# Side chains at the interface of a minibinder and a lipocalin-like protein

A tyrosine, flanked by an asparagine and a proline, marks a loop in the binding site of our target, a lipocalin-like domain-containing protein from Chryseobacterium. Facing it is a 93-residue minibinder.

Target sequence: MNYVKTLSVVALFLGISQINAQKKTDTKKTEPKKEAVKQKPADNPTKCTNIKEGTFLRINYPKNLWYMTIKDNVQTEYYNDGKEYVKSSLVFLDDCNYKAVVIDVKGNDRIKVDDVFTNKVIATRDSYIKIQSQIAGDKYDFILVKVK

Starting binder sequence: MTEEEAIAEGKKRLKERYPDLFPNIEDIEVYVFFHPDNLVAVLGYNKKTGNALLTILLYDEEDKKFLDFDDEFDDVYEVSPEKVELLKKLAEQ

Predicted structure:
């Protein structure tokens, strides 16, 4: 079993342990059948540098459930009103591709120091950033909104 | 847009998009969390079954309409019933 693979998915789902959530990817949606106002297209080219520094929320989470900061190549995910966290050192391979190496953990026993996550910015639109995280071939997509 | 408008649209979309979890609009409670750029995080709760989802709404300020949300930036989570009270408390803040 590749435990690093499991931990990378869990780390990007850190808000999951707060809400015991399961991503709903297989639910049959009833699509609208009318001509509705469509969103802007994604940014072209992708604005990958938007991830390099700032404060980020998950788009569908309350802001005080989970938030993340990145500064000086350190990513910190905060839970429980900031009392619990996961800190990672970021290594950018290029503007859109980076690794997060866990350097400190408080309050999470499923993530360990030295766990490594491989991340790619795969789409942006304005303040929205879609990131694909991967460990040992398993991939999972996350959508953040940059608030600062 | 107003909180009341977001709640009404949230109920409508939860029934339309997830009828297996939200078959009856009268059973749907919606709690909203406003983010920048007219993004609204939405907690949908079925008071009859305890089913809950976190999803979003997008609002177009220029056209004064909620947008159709596409799959590119769609991220939806089922929430366990025991965590719903935490999320409701967060909505009150």

Every structure and every change in binding here is computed, and none is measured. Each variant carries one substitution and is compared with the reference, the best design so far, which is initially the starting binder.

## Around the target's tyrosine loop

Binder loop residue D75 forms a salt bridge with target K23, touches I59 and I143, and makes a backbone hydrogen bond to N60. Would D75E help or hurt the interaction?

Result: Neither, really, in the prediction, so the reference stays. Glutamate keeps the bond to target N60, pairs with R58, lies against F142 and I143, and bonds to the I143 backbone. Trading one basic partner for another may be an even exchange.

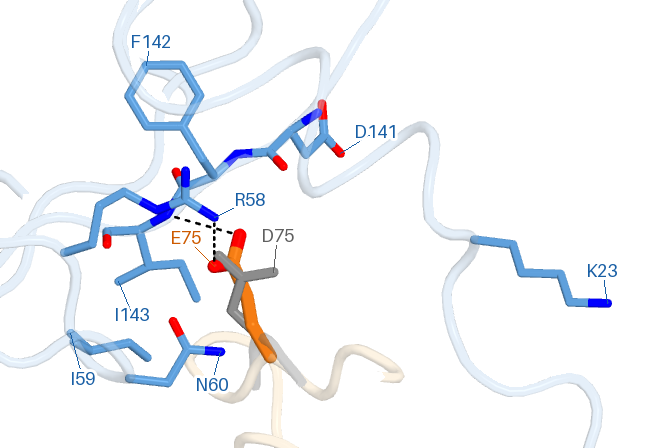
D75E near target K23, R58, N60 and I143, with the old side chain gray, the new one orange and target residues blue. These views use one predicted model apiece and draw its polar contacts as dashes; only those that persist from model to model count as bonds in the text.

F33, on the binder's first strand, rests against target P62. What does F33I do to the strength of the complex?

Result: It greatly weakens the predicted complex. The binder cannot be placed reliably, so there are no new contacts to read. Aromatic faces stack well on proline, and a branched isoleucine is probably a poor substitute.

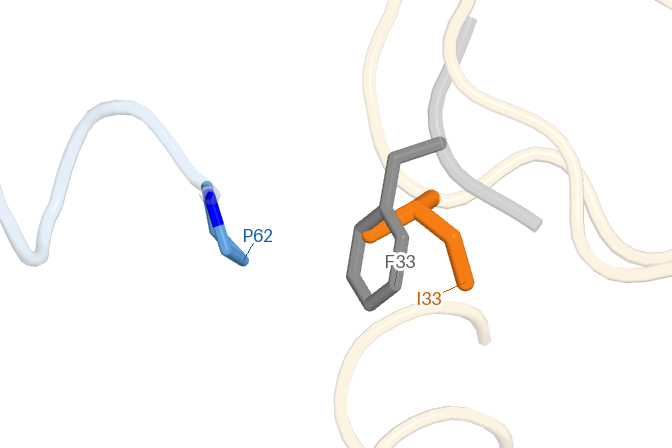
F33I beside target P62.

Leucine branches farther from the backbone than isoleucine does. Does F33L, replacing the same ring against target P62, leave binding unchanged?

Result: No, predicted binding falls steeply, again without a trustworthy arrangement of the partners. Both replacements are hydrophobic, which suggests that the ring's size or flatness matters.

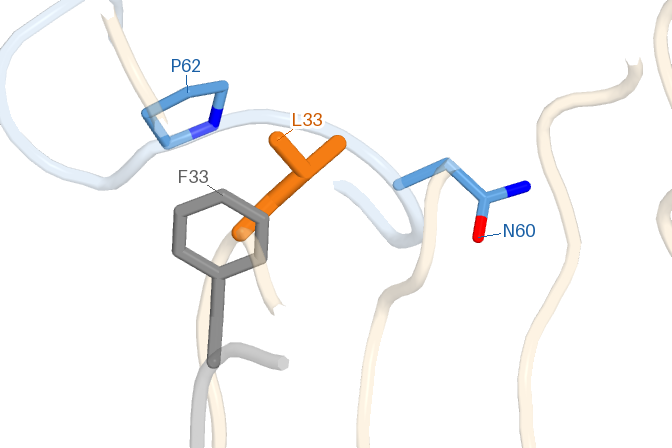
F33L with target N60 and P62.

## The binder's third and fourth strands and the adjoining loop

L67, on the binder's fourth strand, only grazes target K38 and Q39. Would L67Y help or hurt?

Result: It is predicted to hurt. Tyrosine reaches target E35 and the binder shifts. Binder D60 gains a salt bridge with target K38, but binder D68, D74 and D75 lose their links to target Q39, K29 and I59, respectively. Accommodating the ring may cost more than it returns.

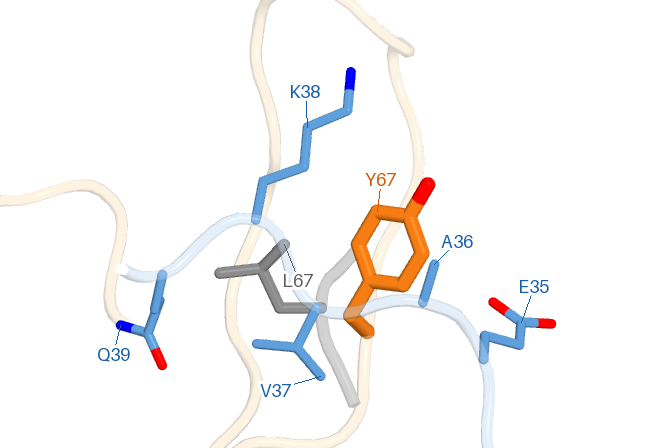
L67Y along the target stretch from E35 to Q39.

I56, on the binder's third strand, sits against target I59 and N60. What does I56A do to the strength of the complex?

Result: It strengthens the modelled complex, and this variant becomes the reference. Alanine still touches both residues. Binder A41 now meets target Y61 and binder F73 meets target A42, although binder D37 loses its hydrogen bond to target S127. A smaller side chain plausibly lets the target loop settle against the sheet.

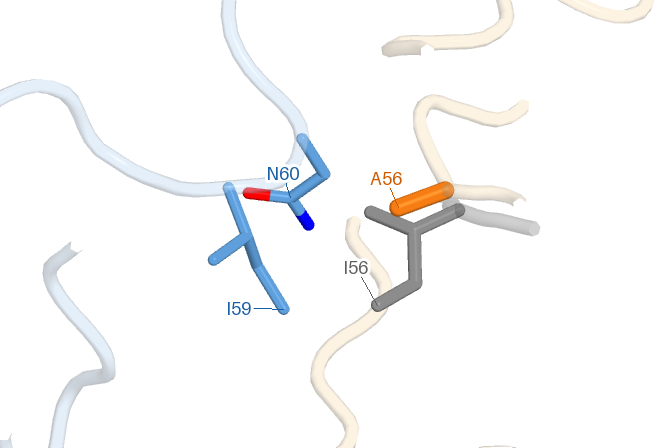
I56A facing target I59 and N60.

In this reference, binder loop residue F69 leans on target Y128. Does F69Y, which adds a hydroxyl, leave binding unchanged?

Result: Yes, predicted binding is about the same, and F69 stays. The tyrosine finds no lasting partner, while binder Y18 and Y77 pick up target K24 and Y140, respectively. The old contact seems dispensable, or its loss is offset.

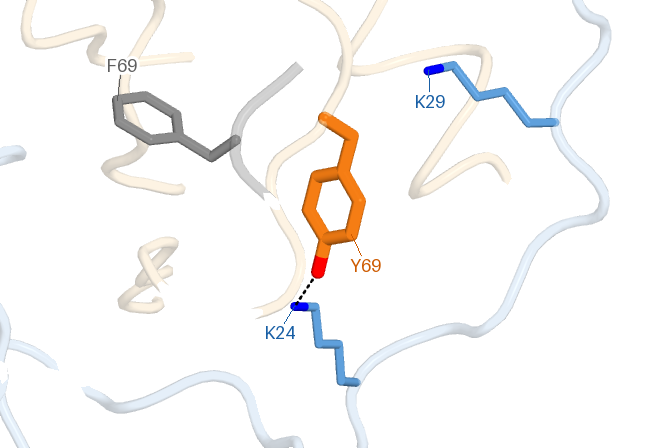
F69Y with target K24 and K29, the old binder laid onto the new pose.

Back on the third strand, binder L58 brushes target Q39 and Y128. Would L58I help or hurt?

Result: Neither, as computed, and the reference holds. Isoleucine sits more fully against target Y128, which binder L39 also meets, and binder R17 pairs with target D26. Either isomer appears to supply enough hydrophobic surface.

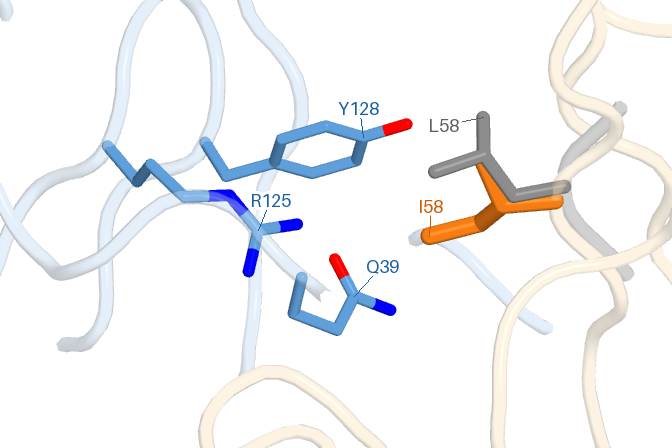
L58I among target Q39, R125 and Y128.

## The edges of the interface

Binder loop residue V79 has no persistent contact with the target. What does V79L do to the strength of the complex?

Result: It weakens the predicted complex. Leucine finds no regular partner either, while binder D71 and E78 come near target E31 and D26, respectively. Repulsion between these acids may contribute, but contacts at position 79 do not explain the loss.

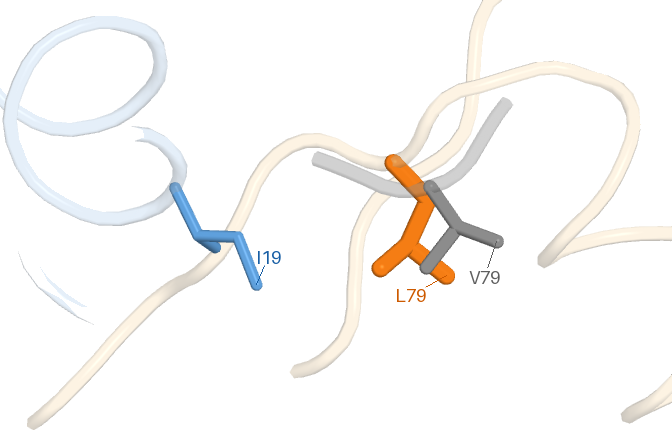
V79L with target I19.

R17, in the binder's first helix, lies near another positive charge, target K33. Does R17Y leave binding unchanged?

Result: Yes, essentially unchanged in the model, so arginine remains. Tyrosine lies along target K29 and P32, and its backbone bonds to that of T30. Removing a like charge sounds useful, and the contacts do not reveal why it brings no clear gain.

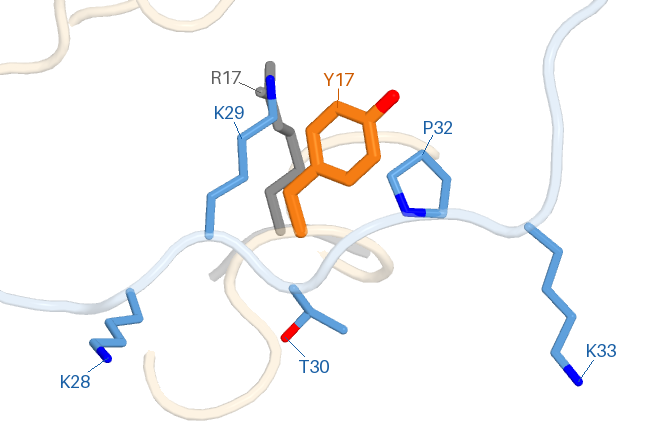
R17Y near target K29, T30, P32 and K33.

## The tyrosine loop and its hydrophobic neighbours

A41, on the binder's second strand, nestles against target N60 and Y61. Would A41S help or hurt?

Result: It hurts predicted binding. Serine donates or accepts a hydrogen bond with target N60, yet binder H35 loses target L57 and the Y61 backbone, and binder L39 loses target I59. The hydroxyl probably disturbs a close fit, so a new hydrogen bond need not be a net gain.

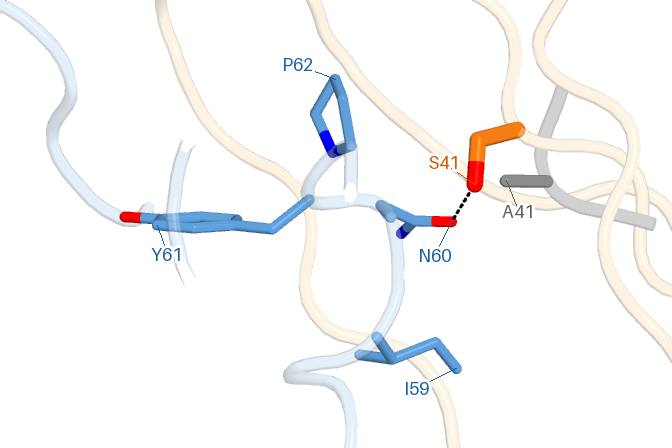
A41S beside target I59, N60, Y61 and P62.

Binder loop residue Y77 hydrogen-bonds to target R58 and presses against R58, N60 and Y61. What does Y77V do to the strength of the complex?

Result: It strengthens the computed complex, and the reference now carries both I56A and Y77V. Valine touches only target Y61, but binder L54 and D75 gain packing against target N60, and binder P19 reaches target T27. Removing bulk may let the neighbours fit better.

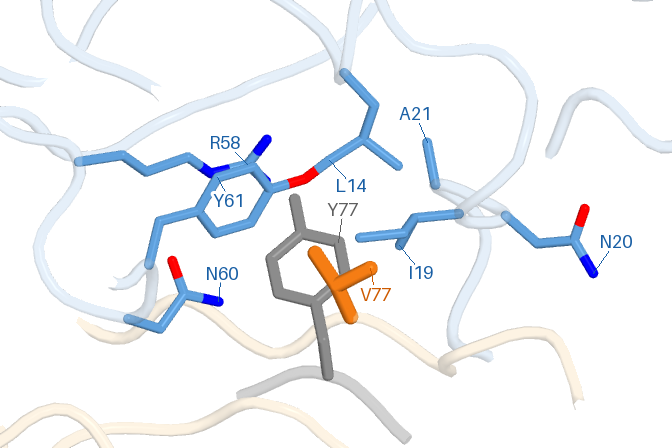
Y77V with target I19, R58, N60 and Y61.

L39, on the binder's second strand, contacts target I59 and V145. Does L39H leave binding unchanged?

Result: No, predicted binding drops sharply. Histidine touches the same pair, while binder P19, H35 and L54 lose packing with target T27, P62 and N60, respectively. A polar ring is likely costly to bury between hydrocarbon side chains that offer no hydrogen bond.

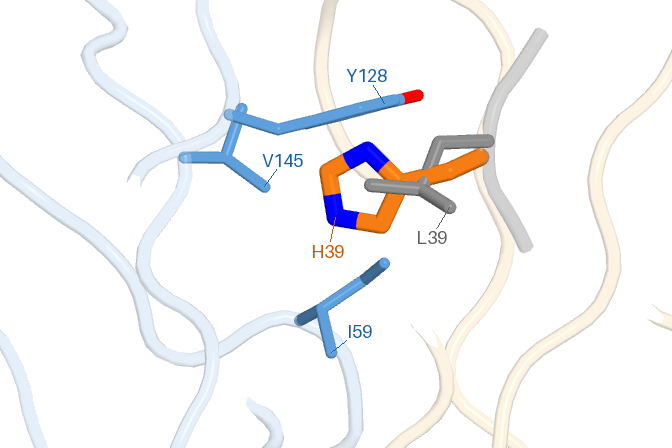
L39H among target I59, Y128 and V145.

## The binder's flanks

Binder L67, on the fourth strand, now rests on target V37. Would L67V help or hurt?

Result: Neither, by prediction, and leucine is kept. Valine holds the same contact, though binder P19 leaves target T27. Considering the earlier tyrosine, tested on a different reference, this position seems to accept trimming more readily than enlargement.

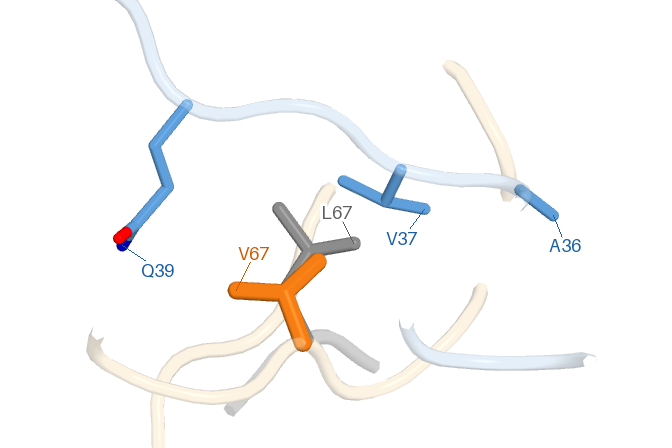
L67V beside target A36, V37 and Q39.

L86, in the binder's second helix, just skims target L65. What does L86D do to the strength of the complex?

Result: Nothing notable is predicted, and the reference stands. Aspartate has no stable target contact, and binder V77 picks up target I19. The charge can presumably remain in water at this peripheral position.

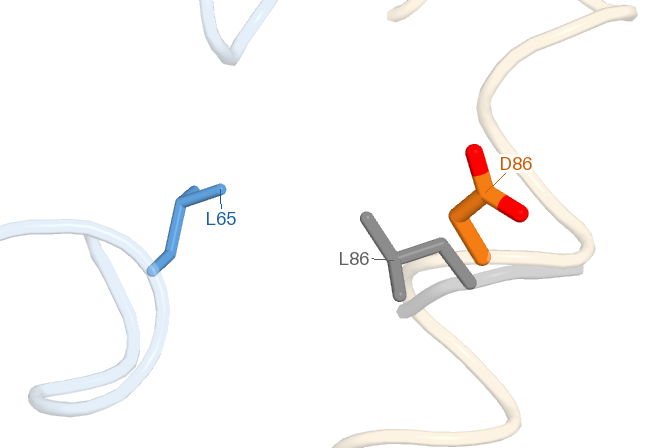
L86D with target L65.

Binder loop residue D74 makes only glancing contact with target I143. Does D74V leave binding unchanged?

Result: Yes, expected binding is much the same, so aspartate stays. Valine is just as marginal against target I143, while binder E72 gains contact with target A123. The added hydrophobic surface probably remains too exposed to matter.

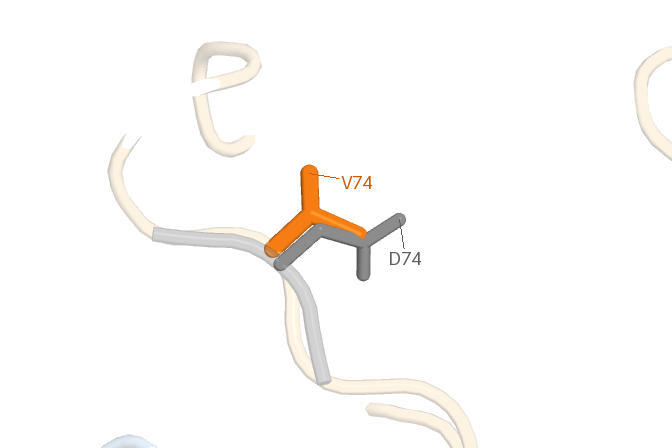
D74V, with no target residue close enough to be drawn.

## The binder's first strand and the target's backbone

Binder H35 touches target L57 and P62 and hydrogen-bonds to the backbone of Y61. Would H35N help or hurt?

Result: It hurts the modelled interaction, and histidine is retained. Asparagine keeps target L57 and bonds to the backbones of both Y61 and K63, but gives up P62. Binder D75 also loses its backbone bond to target N60. Histidine's ring may offer packing that an amide cannot replace.

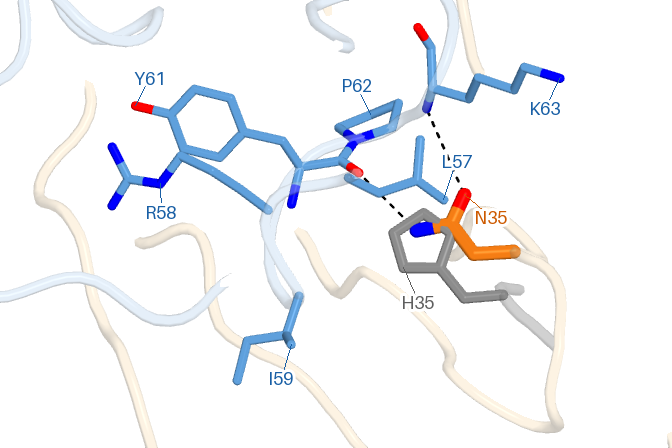
H35N with target L57, Y61, P62 and K63.

## The interface as a whole

The best design of the series carries I56A and Y77V. Its predicted binding is far better than that of the start, and its interface is modelled with confidence.

Final binder sequence: MTEEEAIAEGKKRLKERYPDLFPNIEDIEVYVFFHPDNLVAVLGYNKKTGNALLTALLYDEEDKKFLDFDDEFDDVVEVSPEKVELLKKLAEQ

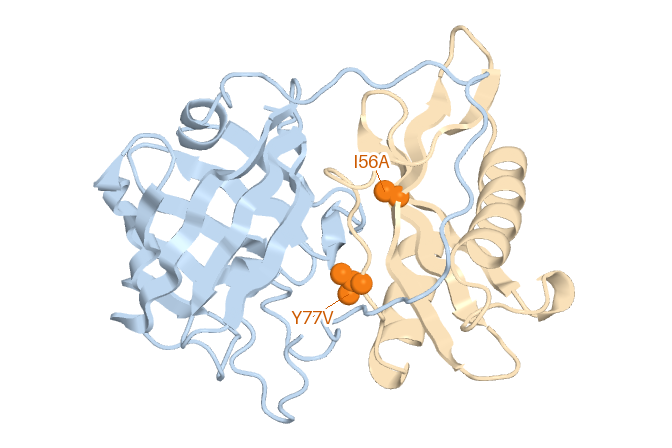
The final complex, with the target pale blue, the binder pale orange, and the substituted side chains A56 and V77 as orange spheres.

What does this target want from a binder? The predictions favor a close fit around target L57 through P62. On the binder, that means an aromatic ring at 33 against the proline, a histidine at 35 that both packs and hydrogen-bonds, and a nonpolar side chain at 39. They favor compact residues nearby: alanine at 41 and 56, and valine at 77.

Binder position 75 accepts either acid, each able to pair with target R58. Binder F73 covers the target strands around Y128 and I143, and binder L87 and L90 meet target L65, though no variant tests these three. Binder positions 17, 58, 69, 74 and 86 tolerate the substitutions tried.

The predictions argue against swapping the binder's ring at 33 for an aliphatic chain or the one at 35 for an amide, adding polarity at 39 or 41, and adding bulk at 67 or 79.